A minibinder against a Pseudoalteromonas beta-ketoacyl synthase-like protein

A tryptophan on a target helix is the landmark of this site, with leucines and an acidic loop nearby. It belongs to a beta-ketoacyl synthase-like N-terminal domain-containing protein from Pseudoalteromonas, paired here with an 83-residue, three-helix minibinder. Every structure and every effect on binding described here is predicted by computation, not measured.

Target sequence: MLKPVYLFQGETLLAQNTSLESLLTHKGRLMSTPFESADLINHSIFISTLADENLKDVGAERMVRKTSERQARWLIASGVRTWRTYFNEPQNKAGLFIGLGTVDCDEEDNPELVQEPTAECLATAMLEERRPLVCLALLNSSATSHIAQLAGITGENMSFSPLLSAGLNALCEGYFAIAEGRLKHALCGGGSQKITPWSLLAYESIWANQDNYWLSEAASFFIASDEPRLNQHAAIGVMRQAYRARLQNNAHALTEQVNRITGSPLIENQHVVKVILVGANLEQQDITLHALGDELKSRAVVLDSYVGNTMAAATAIACNSALSYLHDAEQGFVIVIAFGDHAEFGMFLIEANND

Starting binder: GQEELLARAEELAKAYEEKIEEMIAEKGGKGPNSIDYVNAQLVKFVVTLIVLKLRKKKKNNEELSDEEKEKLAAVLDEAAKYL

Computed backbone of the complex, before any changes:
């Protein structure tokens, strides 16, 4: 009933233009720095940040640049570059599935209000006085619209916000769109929240309760398709299963889900090249690694240790990492175990494309 | 006092974050495309600036003047109108 879903590697943007493939090959760690705003929090946070994108290489007109803020520009750059590797013309059976951070105000977006945060200034801004282009740039859907326009993607579009859960949901919806036959091609991916003092404060309840305090700006995309070749490129992998659940927040529920993976007939007597964990806090890592058993644990990759918490980009980075491992191995499976922000769990089983 | 002002600012920031999350959820997680969303983000941003200022003062054992406290309270009063 479900169609095979072929996967094509895309572009991942990481701090200091670091190559994802280089990090995986050398078991490296992305550069990070301490966040020095001690007046914000009572403990250390490490961050990795992206440079801005000017979008000239993707052919974006000045108006697109003026109606996209910094995190939207990361999505546009990564998404359009990925798409144009595989497609030269508009596609009417193609869709776009994006996880993105909450589009947030920044000092650069509202300089007058930042410098004069009085009740009168706020009231004026609320009533009418923002410039129309700034309002368009701050819409949550701006990145999705710009990518679809620049890439010529005219089919189904979905965006999800925010954080880890957004990236997970976007990938799942993109997979099912292809597997169920609604679309032939899907551009799937996500981009992180920009890291600012106010974004750190807004999500304090999420990161302050985790042992992993390393946040990283990133964007990553890949392509899912019902075709095994696109523009002379062979697919690297085939997504054999995508599964998503909301777990009760307890160790037994997570252990049970991991045991379903390890007992799956789809991987019985098959070579598992790697098990990639992404978005897991330390407790979830411990529970998952223990439940995997010694053999699979020895092949586990805690991706967050390489790149930090990349928020809505995380699941796409994990999938692109899986494709890198499968390309090198040329056979077998990669298991991706992805976590969301609120006890969400995802599993993706990706087989090397040799058939 | 200053501690009460900080508590009030933090409650408003949380309320606006919840409002924004509700707007996103109403669209099935697909993100809203409205001026109401942009306005909620602007108010959250301003309230968050106040929280950061007050947290910094508390951490440094510094206290704002009565005039500064009144000005910030007026901003929070204005922000509360749009919730």
């Amino acid at each position: 009933m479900l169609k095979p879903v072929y996967l094509f590697q895309g572009e991942t943007l990481l701090a200091q233009n670091t190559s994802l493939e280089s990090l995986l090959t050398h078991k490296g760690r992305l550069m990070s720095t301490p966040f020095e705003s001690a007046d914000l929090i009572n403990h250390s946070i490490f961050i990795s940040t992206l440079a801005d994108e000017n979008l000239k290489d993707v052919g974006a007109e000045r108006m697109v640049r003026k109606t996209s803020e910094r995190q939207a520009r990361w999505l546009i750059a990564s998404g359009v570059r990925t798409w144009r590797t595989y497609f030269n013309e508009p596609q009417n059976k193609a869709g776009l599935f994006i996880g993105l951070g909450t589009v947030d105000c920044d000092e650069e977006d509202n300089p007058e209000l930042v410098q004069e945060p009085t009740a009168e200034c706020l009231a004026t801004a609320m009533l009418e006085e923002r410039r129309p282009l700034v309002c368009l740039a701050l819409l949550n859907s701006s990145a999705t619209s710009h990518i679809a326009q620049l890439a010529g993607i005219t089919g189904e579009n979905m965006s999800f916000s925010p954080l880890l859960s957004a990236g997970l949901n976007a990938l799942c919806e993109g997979y099912f769109a292809i597997a169920e036959g609604r679309l032939k091609h899907a551009l799937c991916g996500g981009g992180s929240q920009k890291i600012t003092p106010w974004s750190l404060l807004a999500y304090e309840s999420i990161w302050a309760n985790q042992d992993n305090y390393w946040l990283s700006e990133a964007a990553s995309f890949f392509i899912a398709s019902d075709e095994p070749r696109l523009n002379q490129h062979a697919a690297i992998g085939v997504m054999r299963q995508a599964y998503r659940a909301r777990l009760q927040n307890n160790a037994h529920a997570l252990t049970e889900q991991v045991n379903r993976i390890t007992g799956s007939p789809l991987i019985e007597n098959q070579h598992v090249v790697k098990v990639i964990l992404v978005g897991a806090n330390l407790e979830q890592q411990d529970i998952t690694l223990h439940a995997l058993g010694d053999e699979l644990k020895s092949r586990a990759v805690v991706l967050d240790s390489y790149v930090g918490n990349t928020m809505a980009a995380a699941t796409a980075i994990a999938c692109n990492s899986a494709l890198s491992y499968l390309h090198d191995a040329e056979q077998g499976f990669v298991i991706v175990i992805a976590f969301g922000d609120h006890a969400e769990f995802g599993m993706f089983l990706i087989e090397a494309n040799n058939d | 006092g200053q501690e009460e002002l900080l508590a009030r600012a933090e409650e408003l920031a949380k309320a606006y974050e919840e409002k924004i999350e509700e707007m996103i959820a109403e669209k099935g997680g697909k993100g809203p495309n409205s001026i109401d969303y942009v306005n909620a983000q602007l108010v959250k941003f301003v309230v968050t600036l106040i929280v950061l200022k007050l947290r910094k003062k508390k951490k440094n054992n510094e206290e704002l003047s009565d005039e500064e406290k009144e000005k910030l309270a007026a901003v929070l009063d204005e922000a509360a109108k749009y919730l």

The binder's second helix runs across target Trp198 and Leu201 and the loop around target Asp104. The binder loop before that helix meets target Ser159 and Ser161, while the third helix lies against target Thr118, Leu122 and Met126.

Round 1 makes p.Glu17Gln in the first helix, and the modelled interaction gets stronger. The glutamate only grazes target Ala202 and Tyr203, whereas the glutamine settles against Ala202. A neutral amide may be easier to accommodate than a carboxylate beside these uncharged residues. The mutation is carried forward.

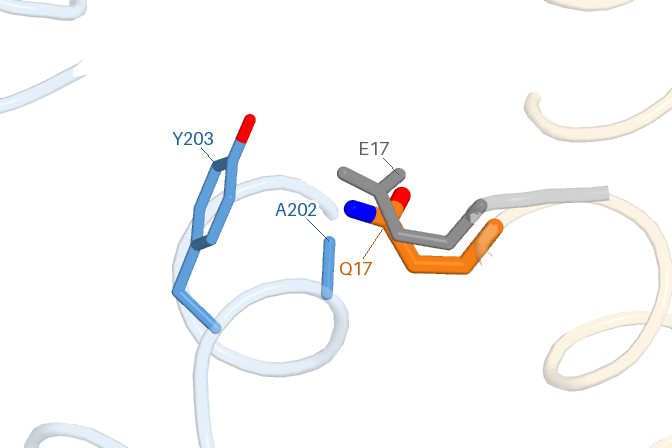
The p.Glu17Gln site beside target Ala202 and Tyr203, with the old side chain gray, the new one orange and target residues blue. Here and below, any dashes link polar atoms that lie close in one sampled model; the text counts only contacts that most of the models share.

Round 2 pairs p.Lys44Phe with p.Thr48Asn in the second helix and is expected to reduce affinity. Binder position 44 trades a salt bridge with target Asp104 for contact with Ala202, and position 48 nearly loses touch with target Trp198. Either the lost charge pair or the looser packing could be responsible, and neither mutation is kept.

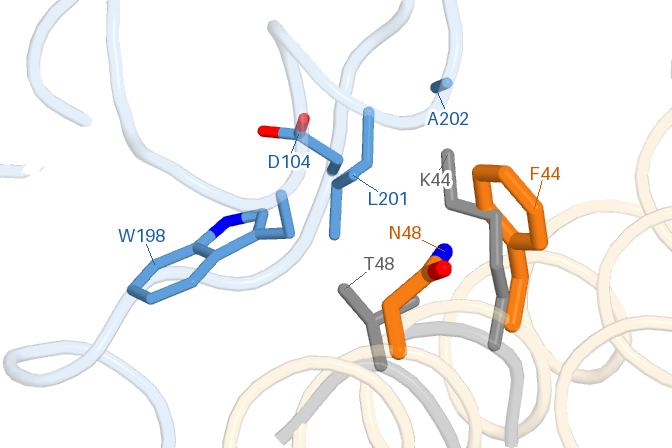
The p.Lys44Phe and p.Thr48Asn sites with target Asp104, Trp198, Leu201 and Ala202.

In round 3, p.Phe45Leu in the second helix strengthens the modelled interaction. The phenylalanine reaches target Cys105, Asp106, Val114 and Trp198, and the leucine retains only Trp198. Elsewhere, binder Gln17 gains a hydrogen bond to target Tyr203, while binder Gly29 loses its backbone bond to target Ser161. The contacts offer no clear explanation, though the ring may be too bulky here. Leu45 joins the best design so far.

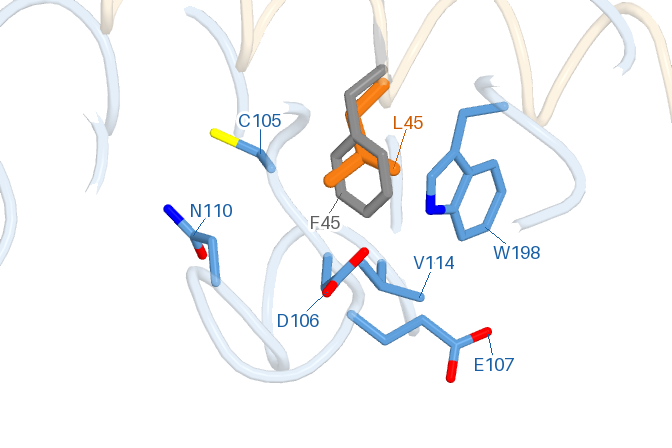
The p.Phe45Leu site among target Cys105, Asp106, Val114 and Trp198.

Round 4 puts p.Gly31Val in the loop before the second helix, leaving predicted affinity about the same. The glycine only skims target Ser141, while the valine forms a backbone hydrogen bond with target Ser159 and rests against Ser159, Phe160 and Ser161. However, the pose shifts, and the second helix loses contacts with target Val103, Cys135 and Leu138. Gains and losses may cancel, and the mutation is not adopted in this round.

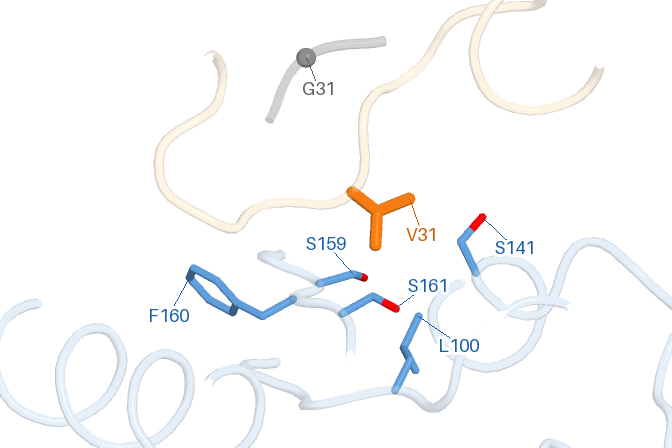
The p.Gly31Val site near target Ser141, Ser159, Phe160 and Ser161, with the old binder laid onto the new pose.

Round 5 combines p.Gln17Trp with p.Asn39Tyr, and the modelled interaction gets much weaker. The tryptophan spreads over target Thr102, Asp104, Ser199, Ala202 and Tyr203 but gives up the hydrogen bond to Tyr203. In the second helix, the tyrosine stays against target Met126 and loses the asparagine's bond to target Arg130. Replacing hydrogen-bonded amides with large rings plausibly costs more than the added surface returns, although the two effects cannot be separated. Both mutations are dropped.

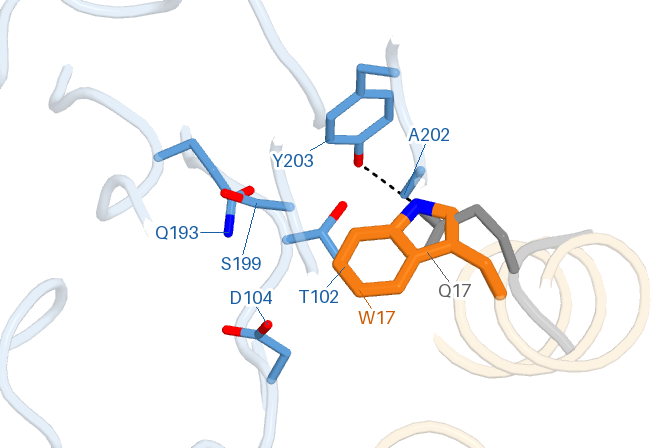
The p.Gln17Trp site with target Thr102, Asp104, Ser199, Ala202 and Tyr203.

With p.Val46Leu in round 6, expected affinity is essentially unchanged. This second-helix valine touches target Leu113, and the leucine extends to Pro117 and Leu122 as well. The hydrophobic patch seems to accept the larger side chain without rewarding it, so valine stays.

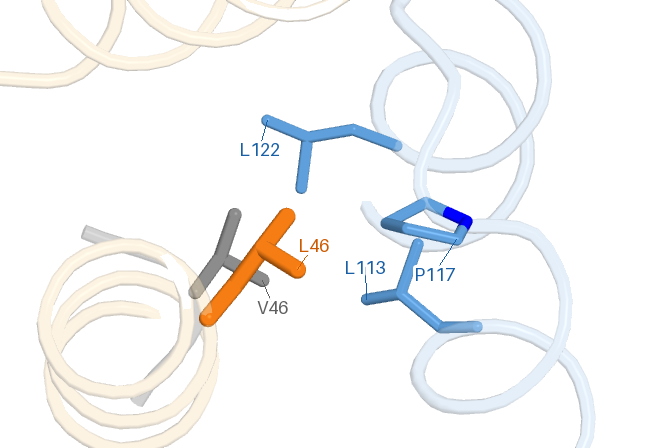
The p.Val46Leu site facing target Leu113, Pro117 and Leu122.

Round 7 tries p.Ile24His in the first helix, and the modelled interaction holds steady. The isoleucine lies against target Thr102 and Asn140. The histidine leaves Thr102 but adds a hydrogen bond to Asn140, apparently an even exchange. The best design so far keeps isoleucine.

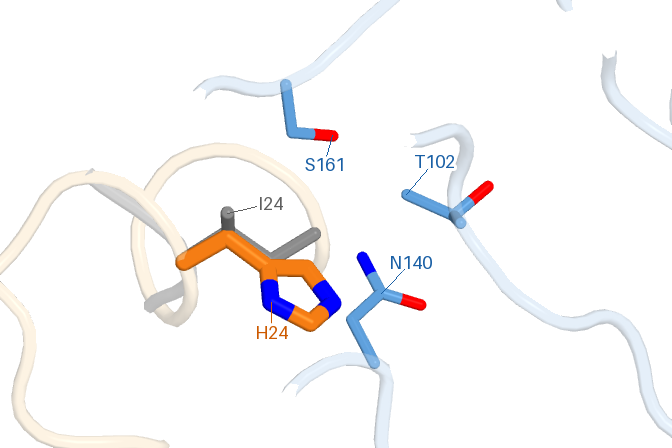
The p.Ile24His site near target Thr102, Asn140 and Ser161.

Round 8, p.Gln41Tyr in the second helix, is expected to reduce affinity. Both side chains hydrogen-bond to the backbone of target Val103, but the packing moves from target Cys105 to Val103 and Asp104. The contacts alone do not explain the loss, though a rigid ring may suit this loop less well than a flexible amide. Glutamine is retained.

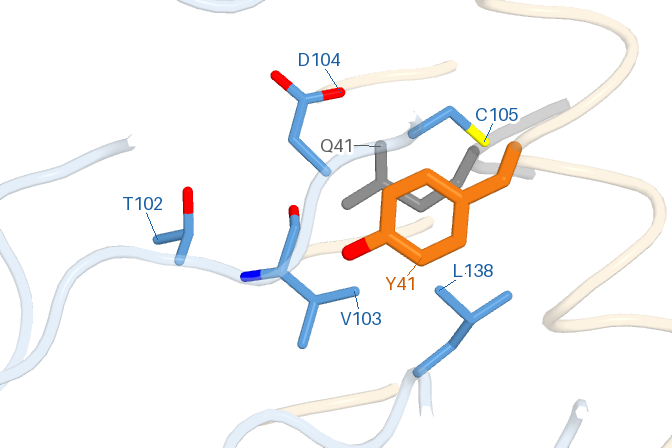
The p.Gln41Tyr site beside target Val103, Asp104 and Cys105.

In round 9, p.Leu45Ile weakens the modelled interaction. The isoleucine keeps the contact with target Trp198 and adds Cys105, so, like phenylalanine, it touches more than leucine does and fares worse. Shape may matter more than reach, and branching next to the backbone generally suits a helix less well. Leucine remains.

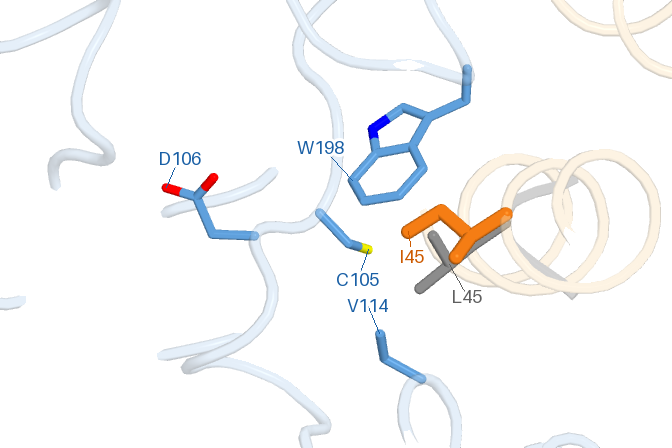
The p.Leu45Ile site with target Cys105, Asp106, Val114 and Trp198.

Round 10 brings p.Glu21Tyr in the first helix and p.Glu78Asp in the third, and predicted affinity falls. The tyrosine meets target Pro162 and Tyr203, where the glutamate hardly reaches Tyr203. The shorter aspartate withdraws from target Leu122 and Ala123 and only brushes Ala119. Binder Gln17 and Asn39 also lose their hydrogen bonds to the target. These losses may outweigh the new aromatic contact, but neither mutation can be blamed alone. The pair is set aside.

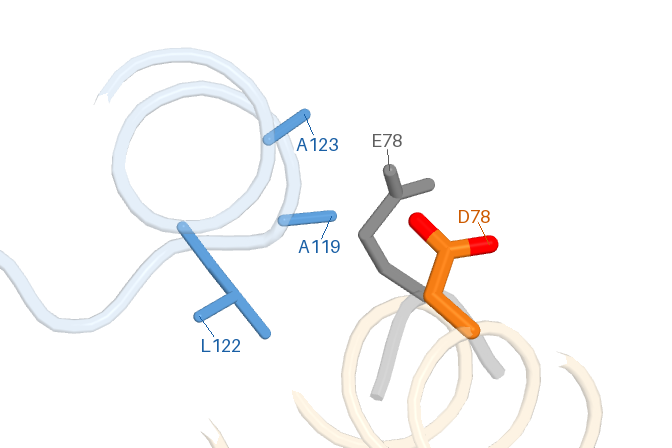
The p.Glu78Asp site opposite target Ala119, Leu122 and Ala123.

Round 11 makes p.Ile24Met, with no appreciable change in the modelled interaction. The methionine sits only loosely near target Thr102, Asn140 and Ser161, giving up the isoleucine's closer fit against Thr102 and Asn140. Together with the histidine result, this suggests a tolerant position. Isoleucine again stays.

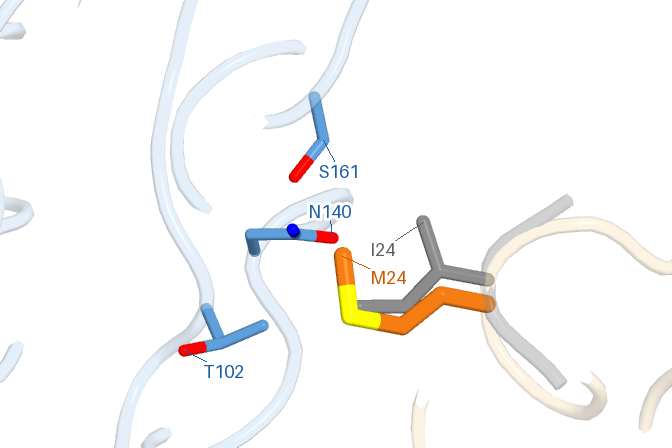
The p.Ile24Met site with target Thr102, Asn140 and Ser161.

Round 12 joins p.Thr48Leu to p.Val75Phe and is expected to enhance affinity. The leucine meets target Trp198 and Leu201 as the threonine does, but offers them a wholly nonpolar side chain. On the third helix, the phenylalanine keeps the valine's contact with target Thr118 and adds Pro117 and Leu122. Better hydrophobic burial at either place could account for the gain, and both mutations are carried forward.

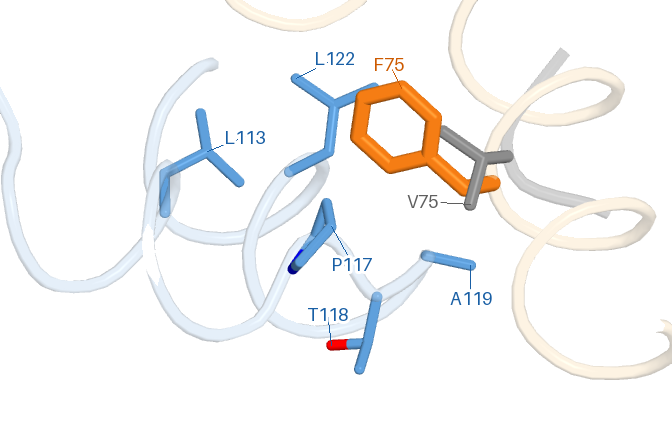
The p.Val75Phe site near target Pro117, Thr118 and Leu122.

In round 13, p.Gly31Val comes with p.Leu49Gly, and the modelled interaction gets stronger. The valine again pairs its backbone with target Ser159 and leans on Phe160. In the second helix, the glycine gives up the leucine's contacts with target Glu107 and Val114 and scarcely reaches Trp198. Since the valine alone is neutral in an earlier background, removing bulk at binder position 49 may let the loop and helix seat together. The glycine is never tested alone, so this remains an inference. Both enter the best design so far.

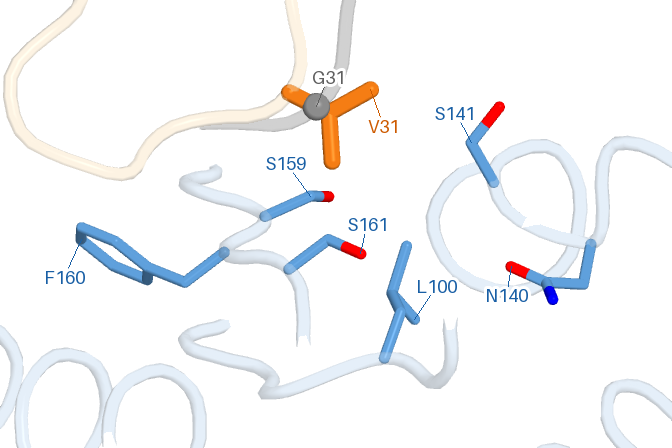
The p.Gly31Val site beside target Asn140, Ser159 and Phe160.

Round 14 couples p.Val46Ile with p.Phe75Val, and expected affinity stays about level. The isoleucine touches target Leu113, Val114 and Pro117, just as the valine does. Binder position 75 keeps target Pro117 and Thr118 but loses Leu122. This hints that the ring is dispensable and that binder Leu48 matters more in round 12, although the isoleucine could be compensating. Neither mutation is kept.

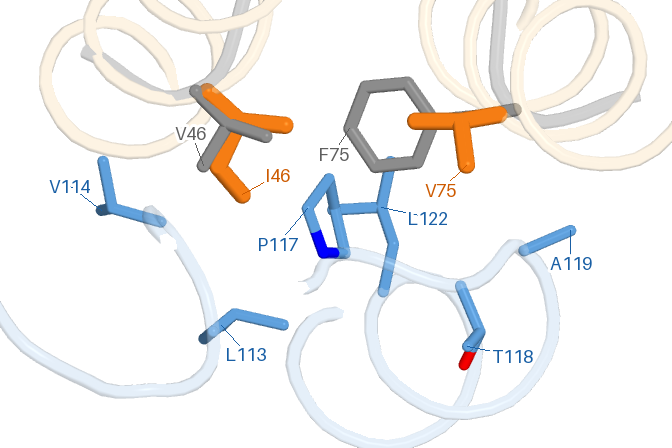
The p.Val46Ile and p.Phe75Val sites with target Leu113, Val114, Pro117, Thr118 and Leu122.

The best design overall comes from round 13 and carries p.Glu17Gln, p.Gly31Val, p.Phe45Leu, p.Thr48Leu, p.Leu49Gly and p.Val75Phe. Its modelled interaction is far stronger than that of the starting binder, and its interface is predicted with confidence.

Final binder: GQEELLARAEELAKAYQEKIEEMIAEKGGKVPNSIDYVNAQLVKLVVLGIVLKLRKKKKNNEELSDEEKEKLAAFLDEAAKYL

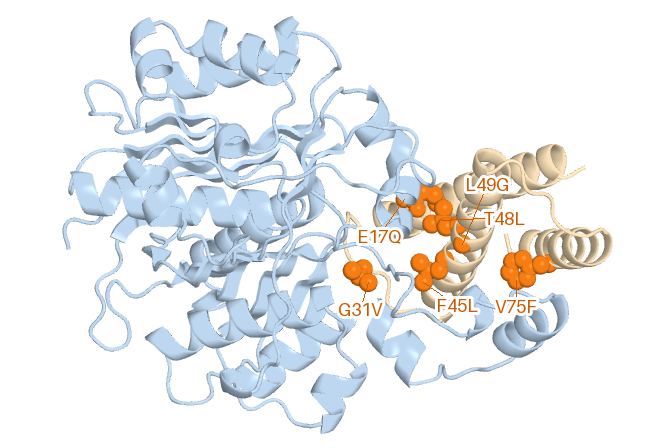
The whole final complex, with the target pale blue, the binder pale orange and side chains that differ from the start as orange spheres.

The predictions favor an aliphatic helix face against target Trp198 and Leu201, supplied by binder Leu45, Leu48 and Leu52. Leucine is preferred to phenylalanine or isoleucine at binder position 45, while position 46 accepts valine, leucine or, in a paired change, isoleucine against target Leu113. Binder Gly49 is favored in combination with Val31, which joins Gly29 in backbone pairing with target Ser159 and Ser161. On the third helix, binder Phe75, Glu78 and Tyr82 cover the surface around target Leu122, though position 75 may not need a ring.

Around this core, the predictions favor polar side chains: glutamine at binder positions 17 and 41, facing target Tyr203 and Val103, and, less certainly, binder Asn39 and Lys44, which end up hydrogen-bonded to target Arg131 and Thr102. Binder Arg55 forms a salt bridge with target Glu204 but is never varied. The modelling argues against tyrosine at binder position 41 and, from paired mutations only, against aromatics at 17, 21, 39 and 44, asparagine at 48 and aspartate at 78. On this surface, a side chain that touches more of the target is often not predicted to bind it better.